The target is Prp, a ribosomal processing cysteine protease from Eubacteriales; the sequence used may be one domain of it. The site runs along one of its helices, small and nonpolar in the middle, with neighboring strands and a second helix on the flanks and glutamates around the rim. All structures and binding changes here are computed by a model, not measured.

Target sequence: MTTVTFFEKDGKILEFEFDGHANYAHEDGIVCASLSALSISTVNSLEEIAGLNENEEYFVEIYEDEDKDEVKLNFKYKTDDPDKDYISQILLRSLLLSVKNIYKEYSDRVALYVKEVKKC

Starting design, a minibinder of 91 residues: SKESLKKARKRGKDALDEAIKLAEKKPDDEKAQKFLKILNMLKNVVKVNLEDALLGFGKDIDKMSDKQIDRQERLFNAIEIVADLVIKYLQ

The predicted pose of the binder on its target:
Amino acid sequence: MTTVTFFEKDGKILEFEFDGHANYAHEDGIVCASLSALSISTVNSLEEIAGLNENEEYFVEIYEDEDKDEVKLNFKYKTDDPDKDYISQILLRSLLLSVKNIYKEYSDRVALYVKEVKKC
Amino acid sequence: SKESLKKARKRGKDALDEAIKLAEKKPDDEKAQKFLKILNMLKNVVKVNLEDALLGFGKDIDKMSDKQIDRQERLFNAIEIVADLVIKYLQ
């Protein structure tokens, strides 16, 4: 089971999380690796296209456990630049659209959540 | 390394192209057609990361930092994993 969660505030995506478990069934491995590739490609595009600076305007952690076949990615972004913010939202919504399309085909292998960011 | 990234890009692209061709030969196989949707998403990812894509802002490997190289390797290794699994499933 792979879980993807997007966190929104005021109509903007601010964070997403990927929690993948590679269960050695063919479809689980394909889905997990596909979502990993899409997530990493989106991070690369945020840096290369939107011009976000790591550890200033975005933060990413990638965790892998080879013994448990686990992959986790946590992404957060914050920028005061309206041009970067505009481009970043296009890229993040493109990722969300791609995840939704995979979810439609593999709803028994993917859990997709879109949640509101809460300040507790 | 830059040399390792060049090899990962070739392996990933070639495996993806092979997986797509195999899935396209099975138009009546519902699982193959579901895989093809994923494979086509990854084909676009490869295009963006290997070429000057939308605005011609492609980045030369020679100008990439070590961190950028590492992320590119992770990306293409993941694409190769998907492609190899699809090929194994559909063979």

The binder lays its second and third helices over the site, with the loop between them near the target's E48.

From what the model says, the first design, K34L with V45A, likely weakens binding. Both positions are on the binder's second helix. Leucine still touches the target's E105 but gives up lysine's hydrogen bond to that backbone and its contact with Y106, while alanine only grazes the target's S41. Either loss could be responsible, and the start remains the best design so far.

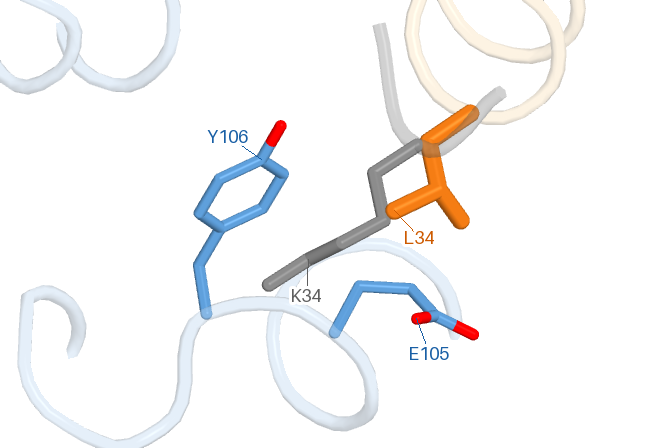
K34L near the target's E105 and Y106, with the old side chain gray, the new one orange and target residues blue. Throughout, dashed lines are the polar contacts of just the one model drawn; the discussion ignores those that don't recur across predictions.

For the binder carrying K34R, K59N, Q68M and Q72F, predicted association is less favorable than for the start. Arginine keeps the backbone hydrogen bond and forms a salt bridge with the target's E105, and phenylalanine reaches its N44. The target's E48, however, loses both its salt bridge from binder K59 and its hydrogen bond from binder Q68, which may be the cost.

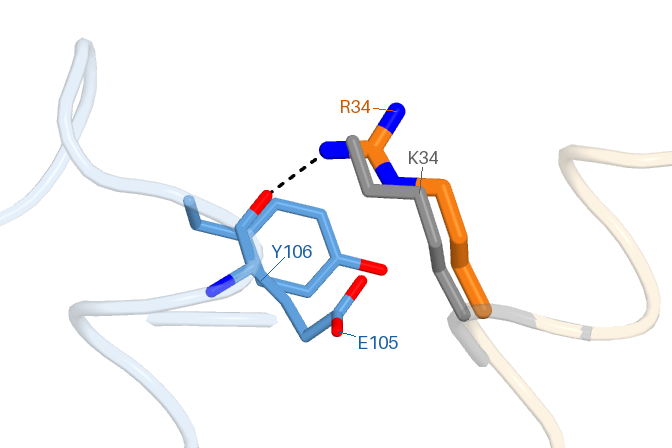
K34R with the target's E105 and Y106.

With K37R and F57I, the binder is predicted to bind more readily. On the second helix, arginine keeps lysine's salt bridge to the target's E105. In the loop, isoleucine settles against the target's I49, where phenylalanine had no stable contact. That nonpolar pairing is the visible gain, though the two substitutions are not tested apart. Both are carried forward.

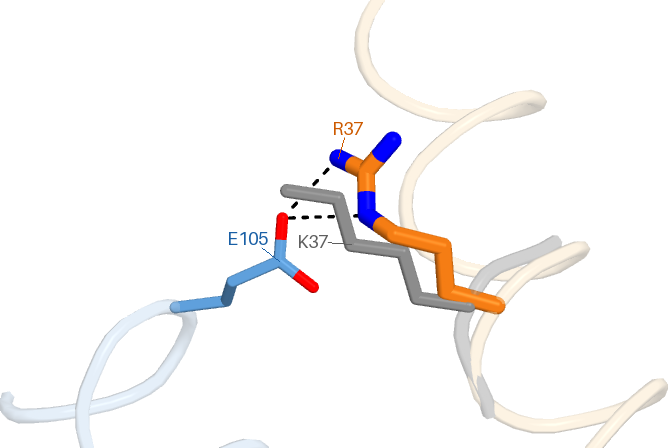
K37R with the target's E105.

With K59F and L75Q included, the binder is expected to track the best design so far closely. The loop phenylalanine lies against the target's N44, E48 and I49, and the third-helix glutamine trades contact with its A37 for I40 and a hydrogen bond to N44. Binder N49 and I57 lose their contacts with the target's S41 and I49, so gains and losses may cancel. Neither substitution is kept.

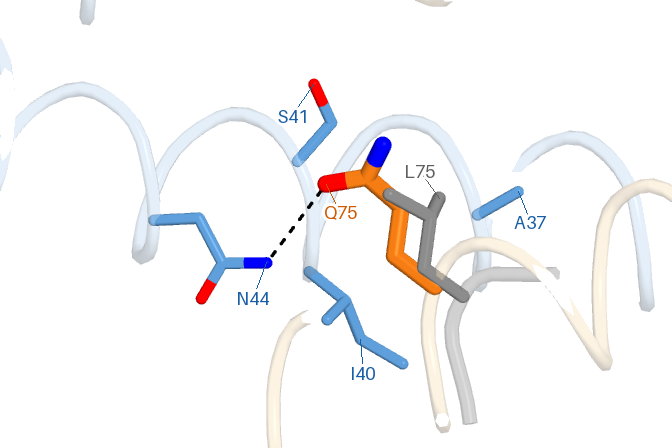
L75Q among the target's A37, I40, S41 and N44.

The K31H and L42Y mutant looks like a large step backward in prediction. The model cannot place it with confidence, so there are no new contacts to read. Binder K31 had paired with the target's E27, and L42 had sat just off its S34 and A37. Tyrosine may be too bulky so close to that helix, but this is a guess.

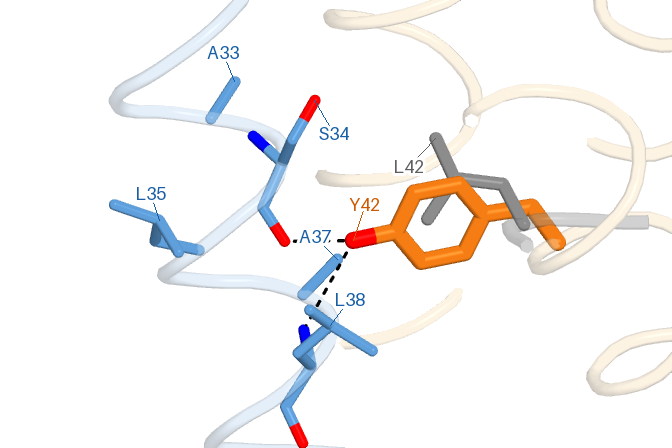
L42Y beside the target's A33, S34, L35, A37 and L38.

According to the model, I57K with R74K likely leaves binding unchanged, and neither is adopted. On the third helix, lysine preserves arginine's salt bridge to the target's E64 and its contact with I62. The loop lysine loses the contact with the target's I49 at no evident cost, a reason not to credit binder I57 alone for the earlier gain.

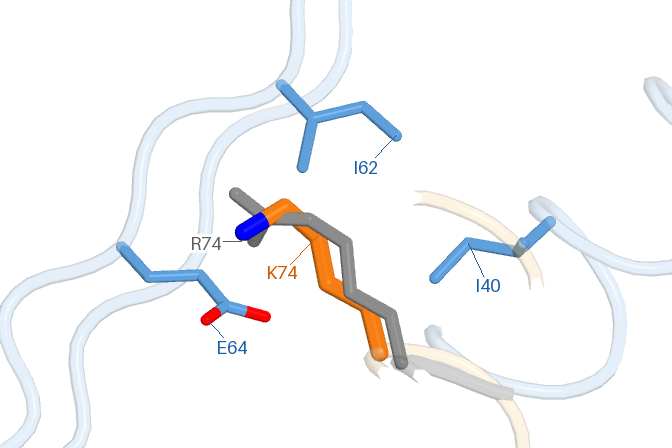
R74K with the target's I40, I62 and E64.

For the design combining K34H, R37K, N49Y and V82T, modelled association falls below that of the best design so far. Tyrosine moves a hydrogen bond from the target's S41 to N44, and threonine makes one to the backbone of its S34. Meanwhile histidine loses the bond to the target's E105 backbone, and the lysine at binder position 37 no longer holds that glutamate. The looser grip on E105 is a plausible cause.

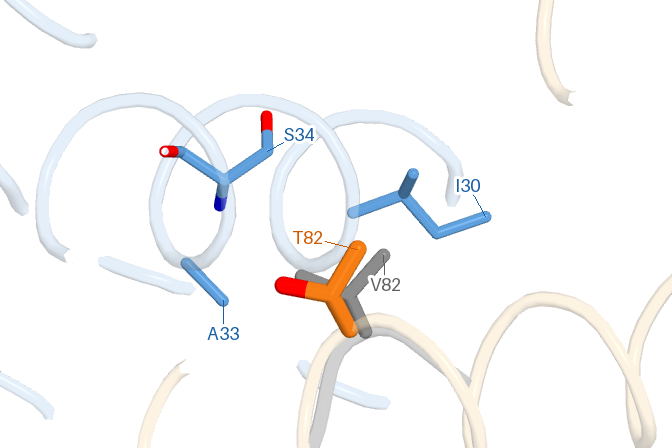
V82T with the target's I30, A33 and S34.

Given K31E and K34R, the binder is predicted to bind as before, and both are set aside. Arginine reproduces lysine's contacts with the target's E105 and Y106, including the backbone hydrogen bond. Glutamate replaces a salt bridge to the target's E27 with a nearby like charge. That this is tolerated suggests the bridge contributes little.

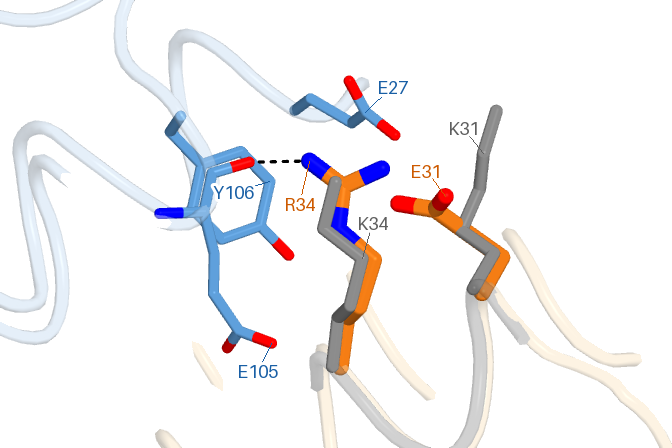
K34R and K31E with the target's E27, E105 and Y106.

With K34L, R37K, V45S and L85V in place, the binder is expected to fall far short of the best design so far. Leucine again cannot bond to the target's E105 backbone, although the lysine keeps a salt bridge to that side chain. On the third helix, the shorter valine retains the target's I30 but loses Y24 and G29. Serine gains hydrogen bonds to the target's S41, while binder Q68 and R71 lose theirs to E48 and N44. The damage appears spread across the interface.

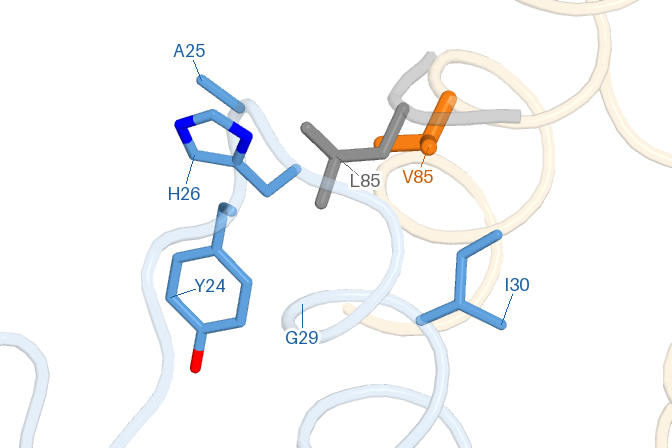
L85V near the target's Y24, A25, H26, G29 and I30.

The K34Y, K59Y, K67H and R71Y mutant looks much worse in the model. On the third helix, binder R71 had formed salt bridges with the target's E47 and E54 and hydrogen bonds with N44 and Y58. Tyrosine offers nonpolar contact and a hydrogen bond to E54, but no charge. Histidine likewise replaces a salt bridge to E54 with hydrogen bonding. The tyrosine at binder position 59 rests on the target's E48, and the one at 34 loses the E105 backbone bond. Removing so much positive charge probably suits this acidic rim poorly.

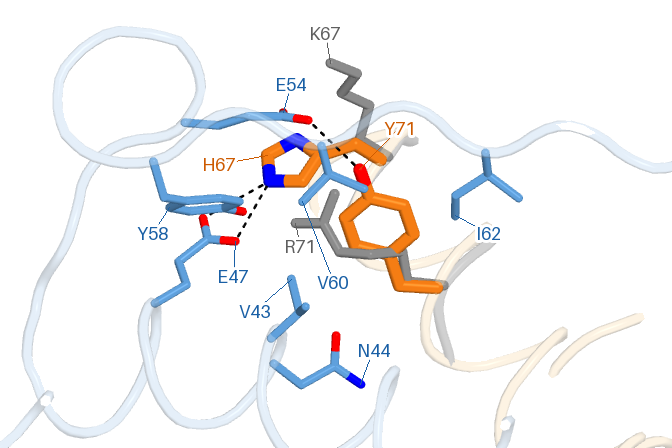
R71Y and K67H with the target's V43, N44, E47, E54, Y58, V60 and I62.

Going by the model, S65T, K67R, V82A and Y89E together likely enhance binding. Arginine maintains the salt bridge to the target's E54, the loop threonine makes no lasting contact, and glutamate only brushes the target's H26. Alanine draws back from the target's A33 and S34, while binder M41 and L42 gain contacts with its L38 and S34. A smaller side chain may let the helices seat closer, but no substitution is isolated. All four are carried forward.

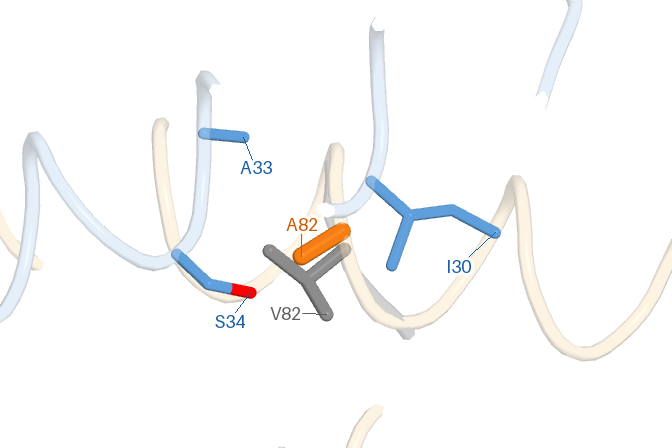
V82A with the target's I30, A33 and S34.

For the binder carrying K34R and R74K, predicted association is on par with the best design so far, which stays as it is. Arginine keeps the bond to the target's E105 backbone, and lysine keeps the salt bridge to its E64. Either long, basic side chain seems to serve at both positions.

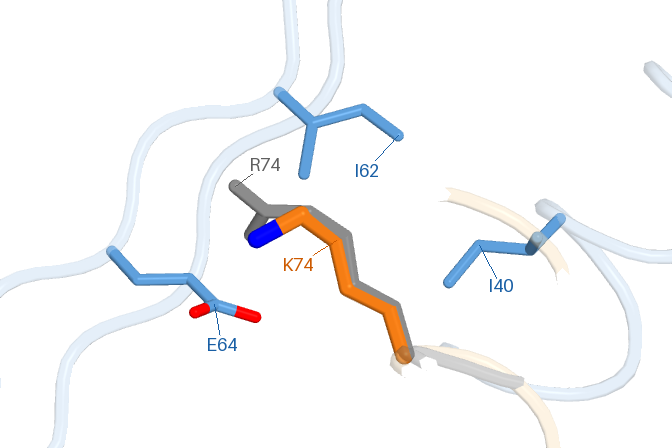
R74K with the target's I40, I62 and E64.

With R37F, R71N, R74A and A82L, the binder is predicted to bind far less readily. No reliable arrangement of the complex emerges, so contacts cannot explain the result. The substitutions remove arginines that had paired with the target's E105, E47, E54 and E64, and add bulk opposite its A33 and S34. Either change could be disruptive.

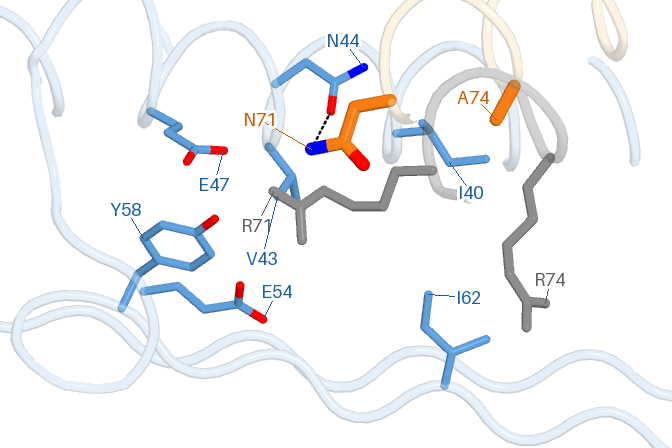
R71N and R74A with the target's I40, V43, N44, E47, E54, Y58 and I62.

When K34R, R67L, L75Y and V86A are included, the binder is expected to lag far behind the best design so far. Leucine forfeits the salt bridge to the target's E54, alanine nearly lets go of its I30, and this time arginine misses the E105 backbone. Tyrosine keeps the target's A37 and S41 and adds I40, but binder V45 loses S41 and Q68 loses its bond to E48. The larger ring may be displacing its neighbors.

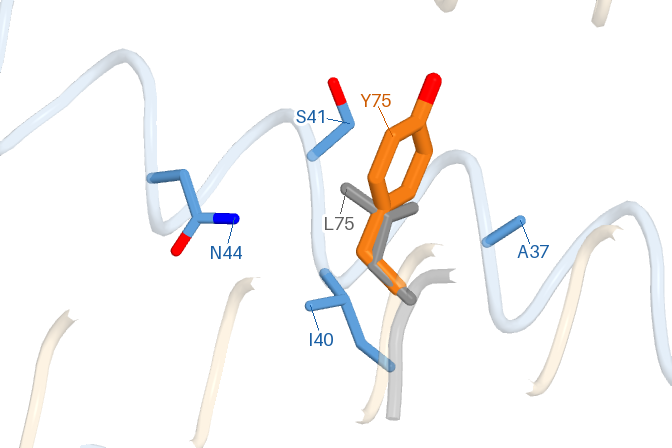
L75Y among the target's A37, I40, S41 and N44.

The K34Y, R37K, L42R and I57M mutant looks like a major setback in prediction. Its placement is too uncertain to show why. It alters both binder residues that held the target's E105 and the loop contact with I49, and puts a long, charged side chain where leucine met the target's S34. Both designs that enlarge binder position 42 lose a dependable fit, though always with other substitutions.

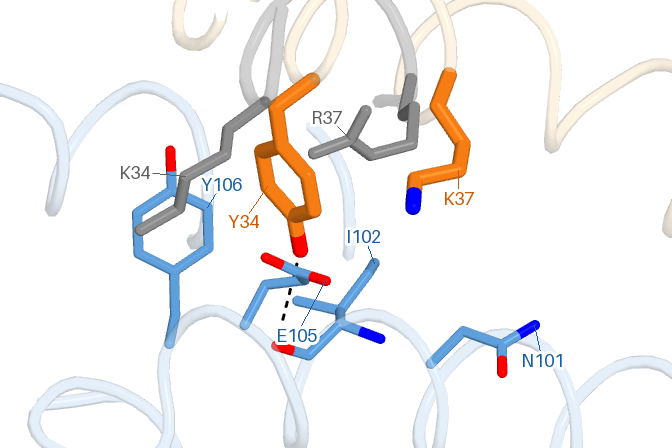
K34Y and R37K near the target's N101, I102, E105 and Y106.

From the model's account, N49L with I81Q likely diminishes binding. On the second helix, leucine cannot replace asparagine's hydrogen bond to the target's S41 and finds no stable partner. On the third, glutamine still touches the target's A33, but brings a polar amide to a nonpolar contact. Either mismatch could explain the decline, and neither substitution is kept.

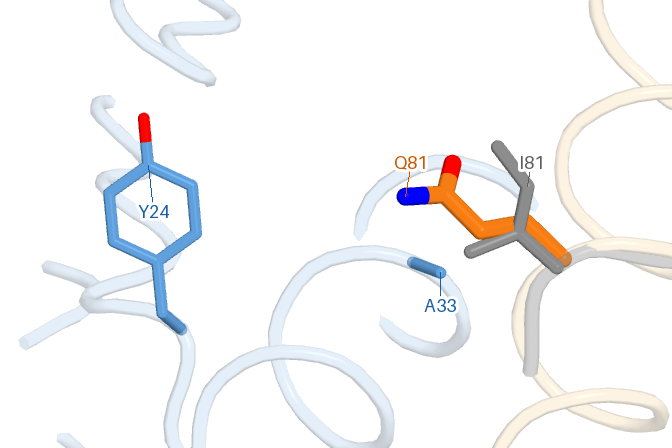
I81Q with the target's Y24 and A33.

The best design overall carries K37R, F57I, S65T, K67R, V82A and Y89E. It is predicted to bind better than the start, with a confidently modelled interface.

Final sequence: SKESLKKARKRGKDALDEAIKLAEKKPDDEKAQKFLRILNMLKNVVKVNLEDALLGIGKDIDKMTDRQIDRQERLFNAIEIAADLVIKELQ

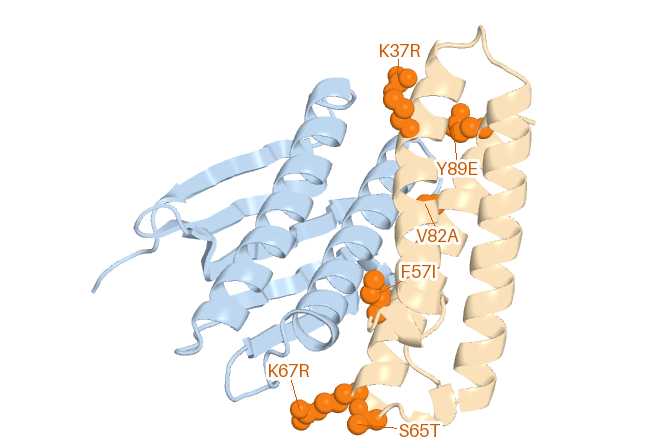
The final complex, with the target pale blue, the binder pale orange and side chains that differ from the start as orange spheres.

The predictions favor a nonpolar center with positive charge around it, though every design changes several positions and each preference is an inference. In the center, binder L75, A78, I81, L85 and V86 cover the target's helix from G29 to S41, with alanine at binder position 82 in the best combination. Binder F35, I38, M41, L42 and V45 extend that cover from the second helix, reaching the target's I102 and Y106. Binder N49 and Q68 supply hydrogen bonds to the target's S41 and E48.

On the rim, the favored arrangement has lysine or arginine at binder position 34 to bond with the target's E105 backbone, and R37 to pair with its side chain. Binder R71 ties together the target's N44, E47, E54 and Y58, while either basic residue at binder positions 67 and 74 meets E54 and E64. Binder positions 31, 57 and 59 appear more forgiving. The predictions argue against leucine or ring side chains at binder position 34, stripping charge from 67 or 71, enlarging 42, and shortening 85 or 86.